# Designing a minibinder for a Rothia SRPBCC domain-containing protein

Target sequence: MSSLFSHQIDETPAPETVAPPESRTGLWIESELSPAELWQAFTEYTHLWWSVDLRSSHEAHVEIGDELLIEETAEGELQPLAQVVHLVPLDVVAVQPLEGVLNGAFDGGLSFTFDEEDERSIVEISSDVIKPQDIEPDAELGVFEHDKDAAQQLLGSFARFIGTEVKEG

Starting binder: SLLEKLKENKEIRIKFLKNLVEYLGKPEEIDQLISTFEALKRYFDSEEEREELRREFIEAIKEYLKNQ

This is the structural model for those sequences.
């Protein structure tokens, strides 16, 4: 694997481009929306779904730009939340939170990867500090307990926006 | 867009820079402070705009250090 290779990596010569094993191990969602519709919802309507627990107030407005994740507070001040490390359309949004923001939830970085399997679109959240969580209890993977709660809440807010639910592997 | 507000409104931009420095003003955070500032600078197209942004950033740092 690894790794994302994930999975995929490459690698794999025979026509064994296998569907990922049932061990998709992070937090993920599945949707009938097209990849383009999910991407648009995620990146252009962020202010409608971004978790209220991860902004300064219910009235704050969060926006994903090409280089920065920025919040407008209820008072109209702009505040940085994260650097955007990767923004590859229909593929990945990866951010590095500033120290102390987002409730300190995402120690390393935070990635949303977009994929499509069997005519269903998939979005998975992971951390780049630790490998994505697998099933093993002793695996030290991508989301610690407090990071996992925040990740589940954040992806869950997006899931509710698009009419689906978060799954765990 | 929020990024256009930063580009067009000096008062909003100066406050943004002060908040950035306040979040990342500790010595162990300096690398992130610099890289975040460089990311912000990439939104500005002219060298004159980037120079002004740099001066605003330096003033935010000076103010932060003065208030420590």
């Amino acid at each position: 694997m690894s790794s994302l290779f994930s999975h995929q990596i490459d690698e794999t010569p025979a026509p064994e481009t296998v569907a990922p094993p049932e061990s998709r191990t992070g937090l993920w969602i599945e949707s009938e929306l097209s990849p383009a519709e999910l991407w648009q919802a995620f990146t252009e309507y962020t202010h409608l779904w971004w978790s209220v627990d991860l902004r300064s107030s219910h009235e704050a407005h969060v926006e994903i730009g090409d280089e920065l994740l920025i919040e407008e507070t209820a008072e109209g001040e702009l505040q940085p939340l994260a650097q955007v490390v990767h923004l590859v359309p229909l593929d990945v949004v990866a951010v590095q939170p500033l120290e102390g923001v987002l409730n300190g939830a995402f120690d390393g970085g935070l990635s949303f990867t977009f994929d499509e399997e069997d005519e269903r679109s998939i979005v998975e959240i992971s951390s780049d500090v630790i490998k994505p969580q697998d099933i093993e209890p002793d695996a030290e993977l991508g989301v610690f307990e407090h990071d996992k709660d925040a990740a589940q809440q954040l992806l869950g807010s997006f899931a509710r926006f698009i009419g689906t639910e978060v799954k765990e592997g | 867009s929020l990024l256009e507000k930063l580009k067009e409104n000096k008062e909003i931009r100066i406050k943004f820079l002060k908040n950035l420095v306040e979040y990342l003003g500790k010595p162990e955070e300096i690398d992130q402070l610099i890289s975040t500032f460089e990311a912000l600078k990439r939104y500005f197209d002219s060298e004159e705009e980037r120079e002004e942004l740099r001066r605003e950033f330096i003033e935010a740092i000076k103010e932060y250090l003065k208030n420590q």

All structures and binding effects described here are predicted by computation, not measured.

## Binder helix 2 and the target's Q79 and P80

Q: In predicted binding, is the binder variant with E22R, Y23Q and R42K an improvement or a regression over the starting design?

A: An improvement, and it becomes the running best. Binder Y23 lies against target Q79, P80 and V101, whereas Q23 hydrogen-bonds to the backbone of target E99. K42 keeps the salt bridge to target E67. R22 makes no steady contact, though its positive charge may suit this acidic site. No change can be credited alone.

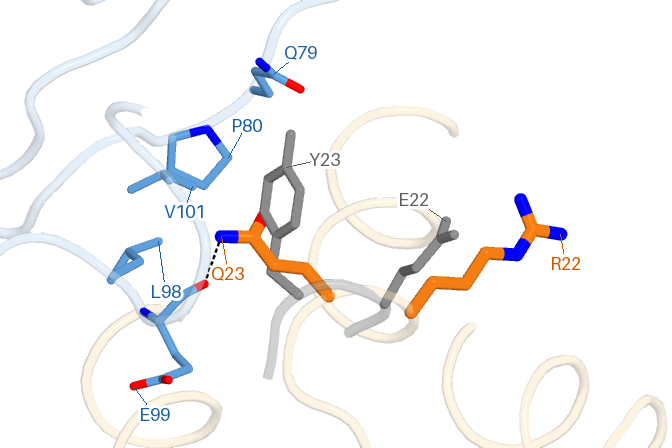
Y23Q and E22R, with old side chains in gray, new ones in orange, and target Q79, P80 and E99 in blue. These views use one predicted model apiece and draw its polar contacts as dashes; the text goes by what most predictions agree on, which may be fewer bonds.

Q: Is predicted binding worse or better with F16I and Q23V?

A: Far worse, with no reliable bound arrangement. In the running best, F16 rests on target L78, Q79 and P80. Isoleucine probably covers less of that surface, and valine has no side-chain group to replace Q23's hydrogen bond.

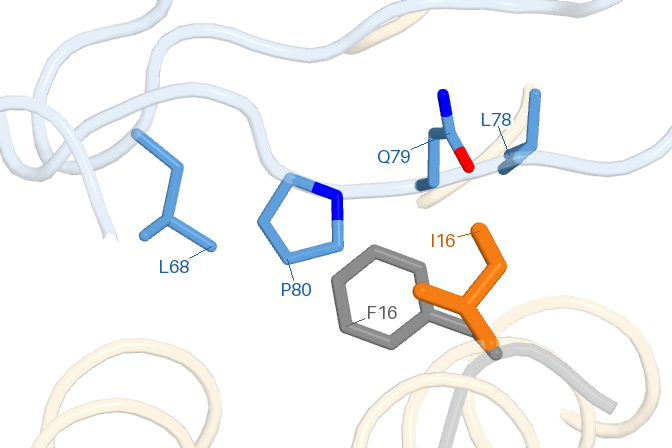
F16I overlaid on the earlier pose, beside target L78, Q79 and P80.

Q: What do S1F, F16W and E29D do to the binder's predicted affinity?

A: They lower it sharply, and the binder cannot be placed with confidence. Tryptophan may be too bulky where F16 meets target L78 to P80, but the other two changes could also contribute.

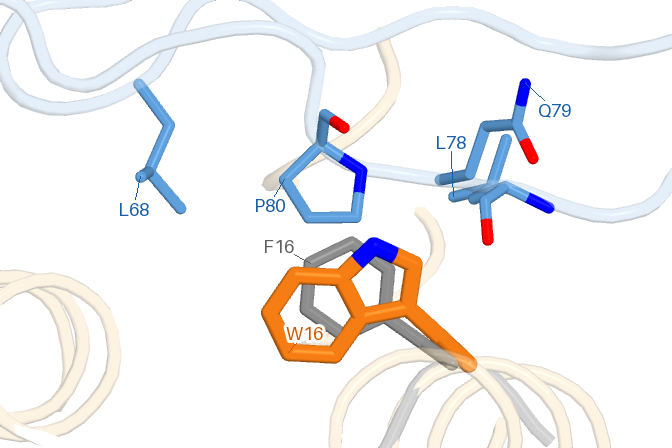
F16W overlaid on the earlier pose, beside target L78, Q79 and P80.

Q: How does the variant with S1Y, Q23Y and K42H compare with the running best in computed affinity?

A: It falls far short. Y23 regains its hydrogen bond to target Q79 but gives up Q23's bond to the target E99 backbone. H42, probably mostly uncharged, replaces the salt bridge to target E67 with a hydrogen bond. A new backbone bond between Y1 and target E63 apparently does not compensate.

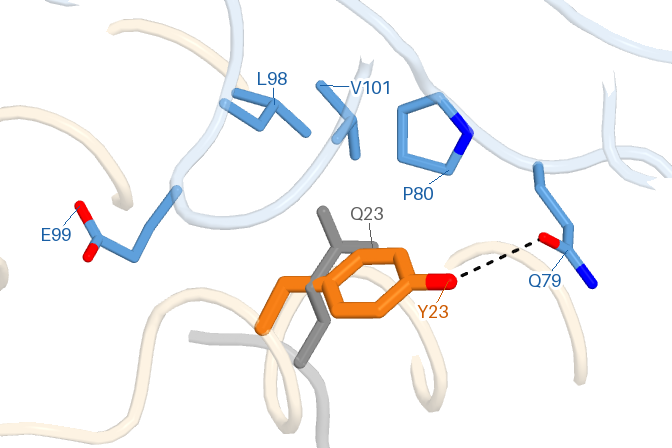
Q23Y among target Q79, P80, E99 and V101.

## The binder's N-terminus and helices 3 and 4

Q: If we make S1H and Q32W, do we lose predicted affinity?

A: Yes, it falls steeply. Binder Q32 hydrogen-bonds to the backbones of target P97 and E99, while W32 simply leans on target Q96. H1, like serine, only grazes target E63, so the missing glutamine bonds are the likelier cause.

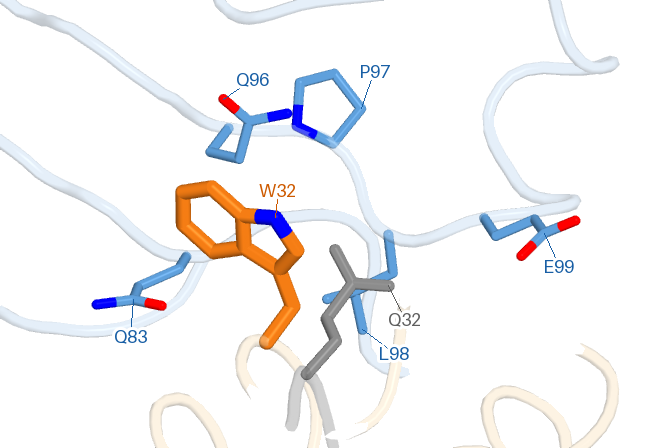
Q32W beside target Q96, P97, L98 and E99.

Q: How are L2E, L20F and T36I expected to affect recognition of the target?

A: Recognition suffers badly, and no dependable pose emerges. Binder L2 nestles against target I70 and L78, flanked by the target's E63, E71 and E72, which would probably repel a glutamate. T36I also removes the hydroxyl that can bond to target Q83, and L20F adds bulk near target P80.

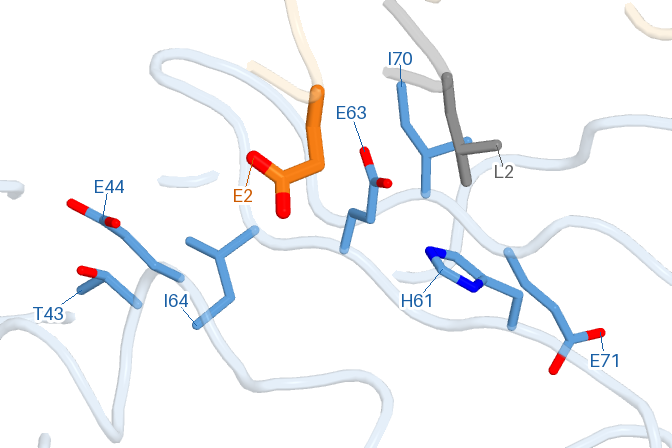
L2E overlaid on the earlier pose, near target H61, E63, I70 and E71.

Q: In modelled binding, is the variant with K41E and R54V an improvement or a regression?

A: An improvement, and both changes join the running best. Neither position, on helices 3 and 4 respectively, touches the target steadily before or after, so the contacts do not explain the gain.

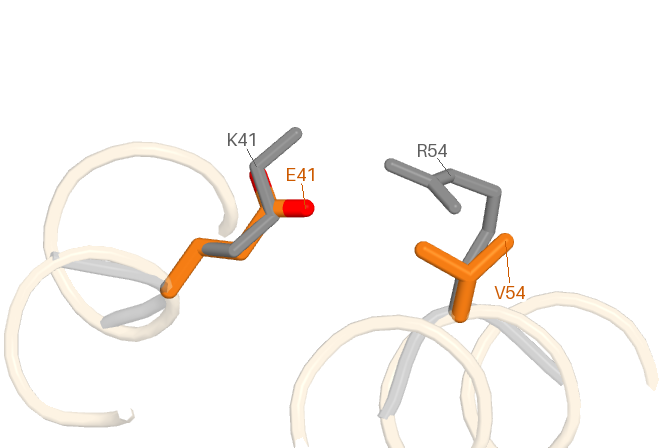
K41E and R54V, with no target residue near enough to draw.

## The target's E63 to Q79 stretch

Q: Is computed binding worse or better with L2Y and Y43N?

A: Worse. Binder Y43 hydrogen-bonds to the backbone of target D66, E67 and L68, a stretch the shorter N43 hardly reaches. Neighbouring K42 also loses its salt bridge. Y2 keeps most of leucine's contacts and adds a hydrogen bond to target E72, which makes position 43 the stronger suspect.

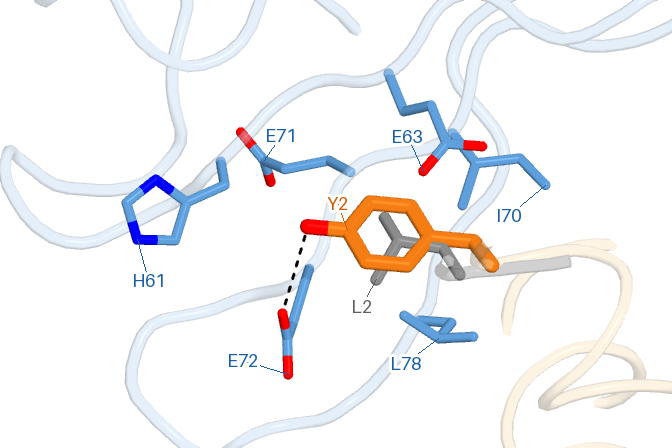
L2Y among target E63, I70, E72 and L78.

Q: What do N19R, L20V and Y43F do to predicted affinity?

A: They lower it. F43 still lies against target D66 to L68, but without the hydroxyl it forms no hydrogen bonds there. R19 gains a salt bridge to target E77 as binder K15 loses its own, so that may be merely an exchange. V20 settles against target P80.

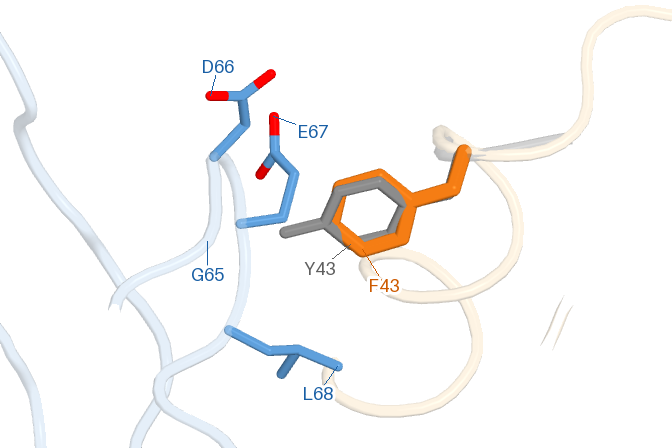
Y43F beside target G65, D66, E67 and L68.

Q: How does the variant with K5R and E29Q compare with the running best in expected affinity?

A: It matches closely and is not carried forward. R5 preserves lysine's salt bridge to target E72. Q29 removes a negative charge near target E99 but also loses most of that contact, and the two effects may cancel.

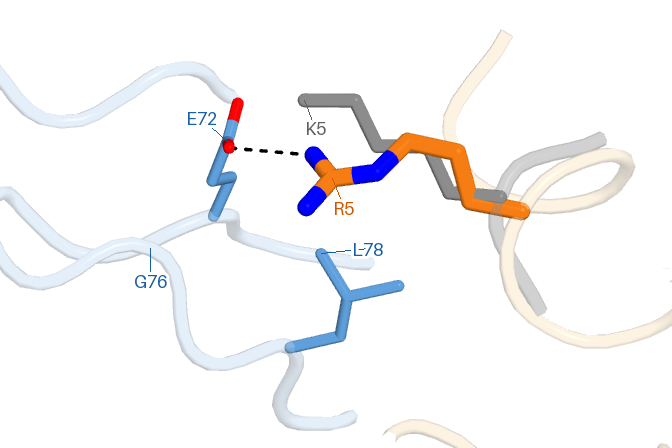
K5R near target E72, G76 and L78.

## The target's Q96 to E99 stretch

Q: If we make L24F and Q32F, do we lose modelled affinity?

A: Yes, a great deal. Both rings contact target L98, and F32 also meets target Q83 and Q96. However, Q32's bonds to the target backbone disappear, and binder positions 24 and 29 no longer rest on target E99. Extra nonpolar contact seems a poor substitute.

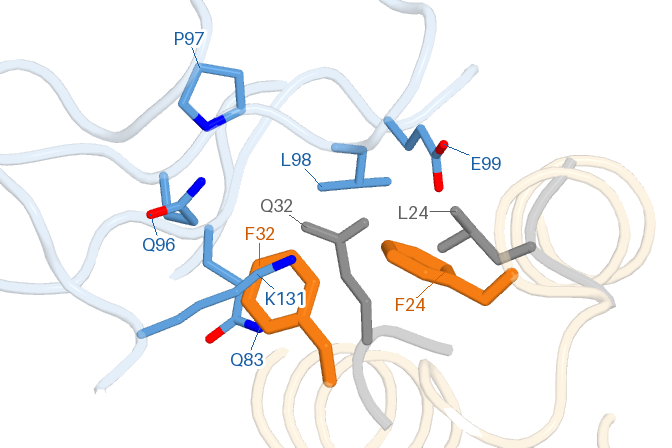
Q32F and L24F around target Q83, Q96, L98 and E99.

Q: What is the predicted effect of N19T and Q32W on recognition of the target?

A: Recognition suffers greatly, and the binder's placement becomes uncertain. N19 only brushes target E77 in the running best, so suspicion again falls on replacing Q32's amide with a large ring.

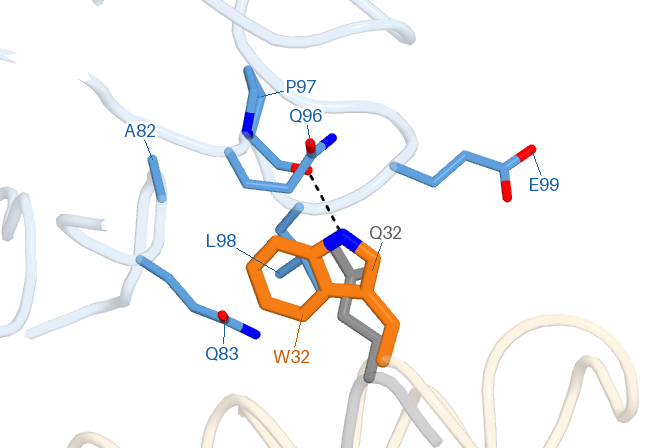
Q32W overlaid on the earlier pose, beside target Q83 and Q96 to E99.

## Binder helices 1 and 3 across the site

Q: In computed binding, is the variant with L2Y, L24K and Y43W an improvement or a regression?

A: A large regression. W43 touches only target D66, losing tyrosine's backbone bonds, and K42's salt bridge goes too. K24 hydrogen-bonds to the target E99 backbone, but binder Q23 stops doing so. Y2 again bonds to target E72, apparently without offsetting these losses.

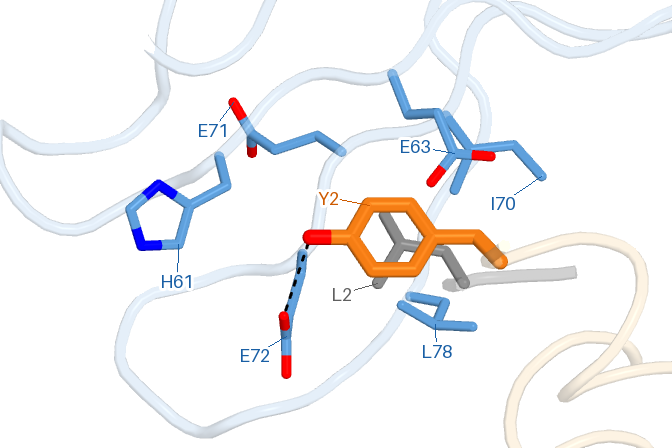
L2Y with target H61, E63, I70, E72 and L78.

Q: Is binding predicted to be worse or better with L2H, Q32Y and S35Q?

A: Much worse. H2 adds hydrogen bonds to target E63 and E72, but helix 3 gives up polar contacts. Y32 lies on target Q96 and L98 without bonding to the backbone, and the longer Q35 loses serine's bond to target Q83. Those losses plausibly dominate.

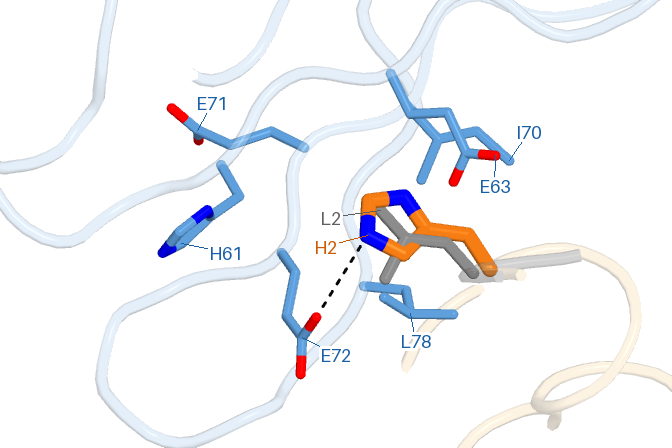
L2H among target E63, I70, E72 and L78.

Q: What do K5R, S35T and T36S do to computed affinity?

A: They lower it greatly, although each is conservative. R5 keeps the salt bridge to target E72, and T35 still bonds to target Q83. S36, however, loses threonine's bond to target Q83 and most of its contact with target L98. Since K5R appears tolerated in an earlier variant, the cause probably lies on helix 3, where T36's methyl group may both supply packing and orient the hydroxyl.

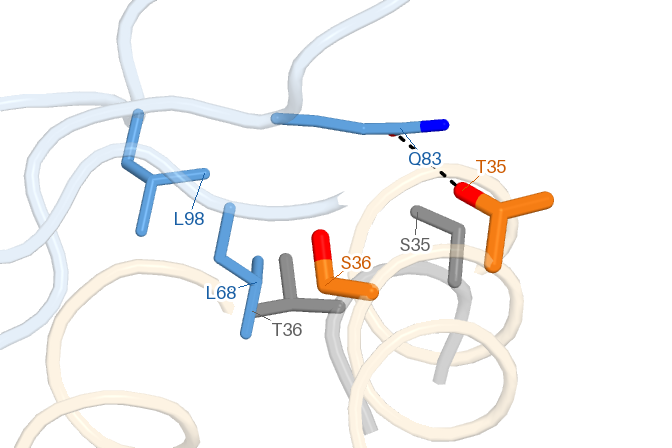
T36S and S35T near target L68, Q83 and L98.

Q: How does the variant with L40Y and K42Y compare with the running best in predicted affinity?

A: It falls far below, with no trustworthy pose. In the running best, L40 sits on target L68 and K42 pairs with target E67. Tyrosines might crowd the first contact and cannot supply the charge for the second.

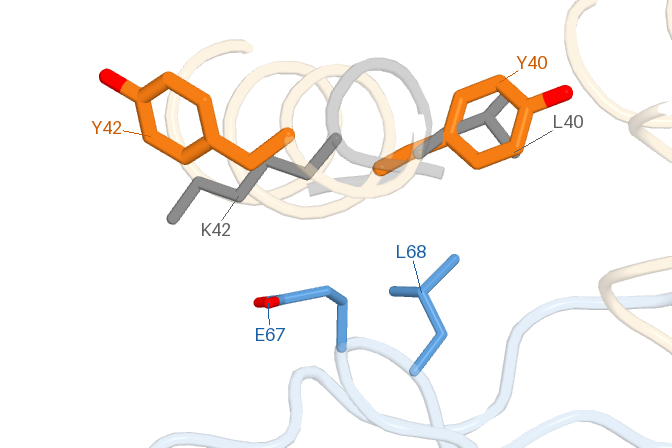
K42Y and L40Y overlaid on the earlier pose, beside target E67 and L68.

Q: If we make L3I and K62E, do we lose expected affinity?

A: No, we gain it, and both changes are kept. L3 only skims target E63, whereas I3 rests against target I70, extending the nonpolar contact beside binder L2. That may explain the gain, although E62, which has no steady target contact, could contribute.

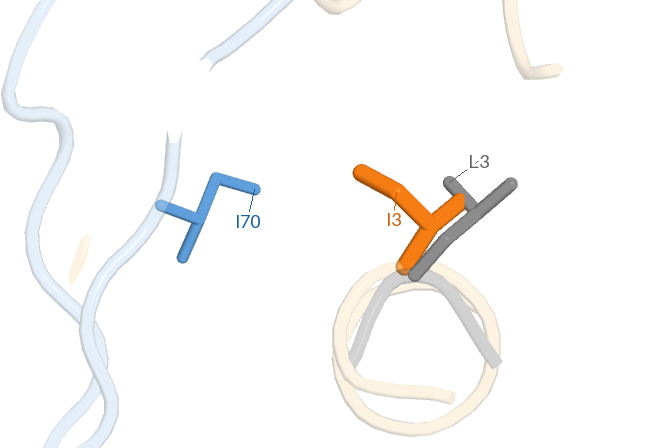
L3I beside target I70.

## The whole interface

The best design overall carries L3I, E22R, Y23Q, K41E, R42K, R54V and K62E. It has a confidently modelled interface and is predicted to bind far better than the starting design.

Final binder: SLIEKLKENKEIRIKFLKNLVRQLGKPEEIDQLISTFEALEKYFDSEEEREELVREFIEAIEEYLKNQ

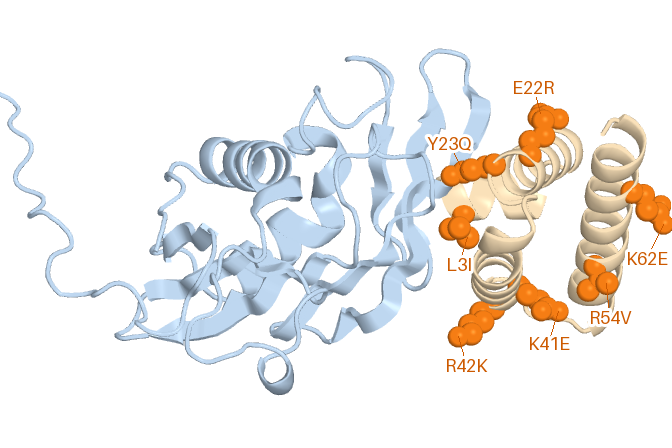
The final complex, with the target pale blue, the binder pale orange and side chains that differ from the start as orange spheres.

Because every variant combines changes, preferences at single positions are inferences. Against target I70 and L78 to P80, the predictions favor nonpolar binder residues: L2, I3 and F16, alongside the unvaried L6 and I12. Binder L40 plays a similar part at target L68.

They also favor polar side chains of the right reach. Binder Q23 and Q32 bond to the target backbone around E99, S35 and T36 to target Q83, and Y43 to the backbone of target D66 to L68. Positive charges at binder positions 5, 15 and 42 meet target E72, E77 and E67, respectively.

The predictions argue against aromatic rings at binder position 32, replacing Y43, resizing F16, trimming T36, placing an acid at position 2 or removing the charge at 42. They favor adding contacts while keeping helix 3's hydrogen bonds intact.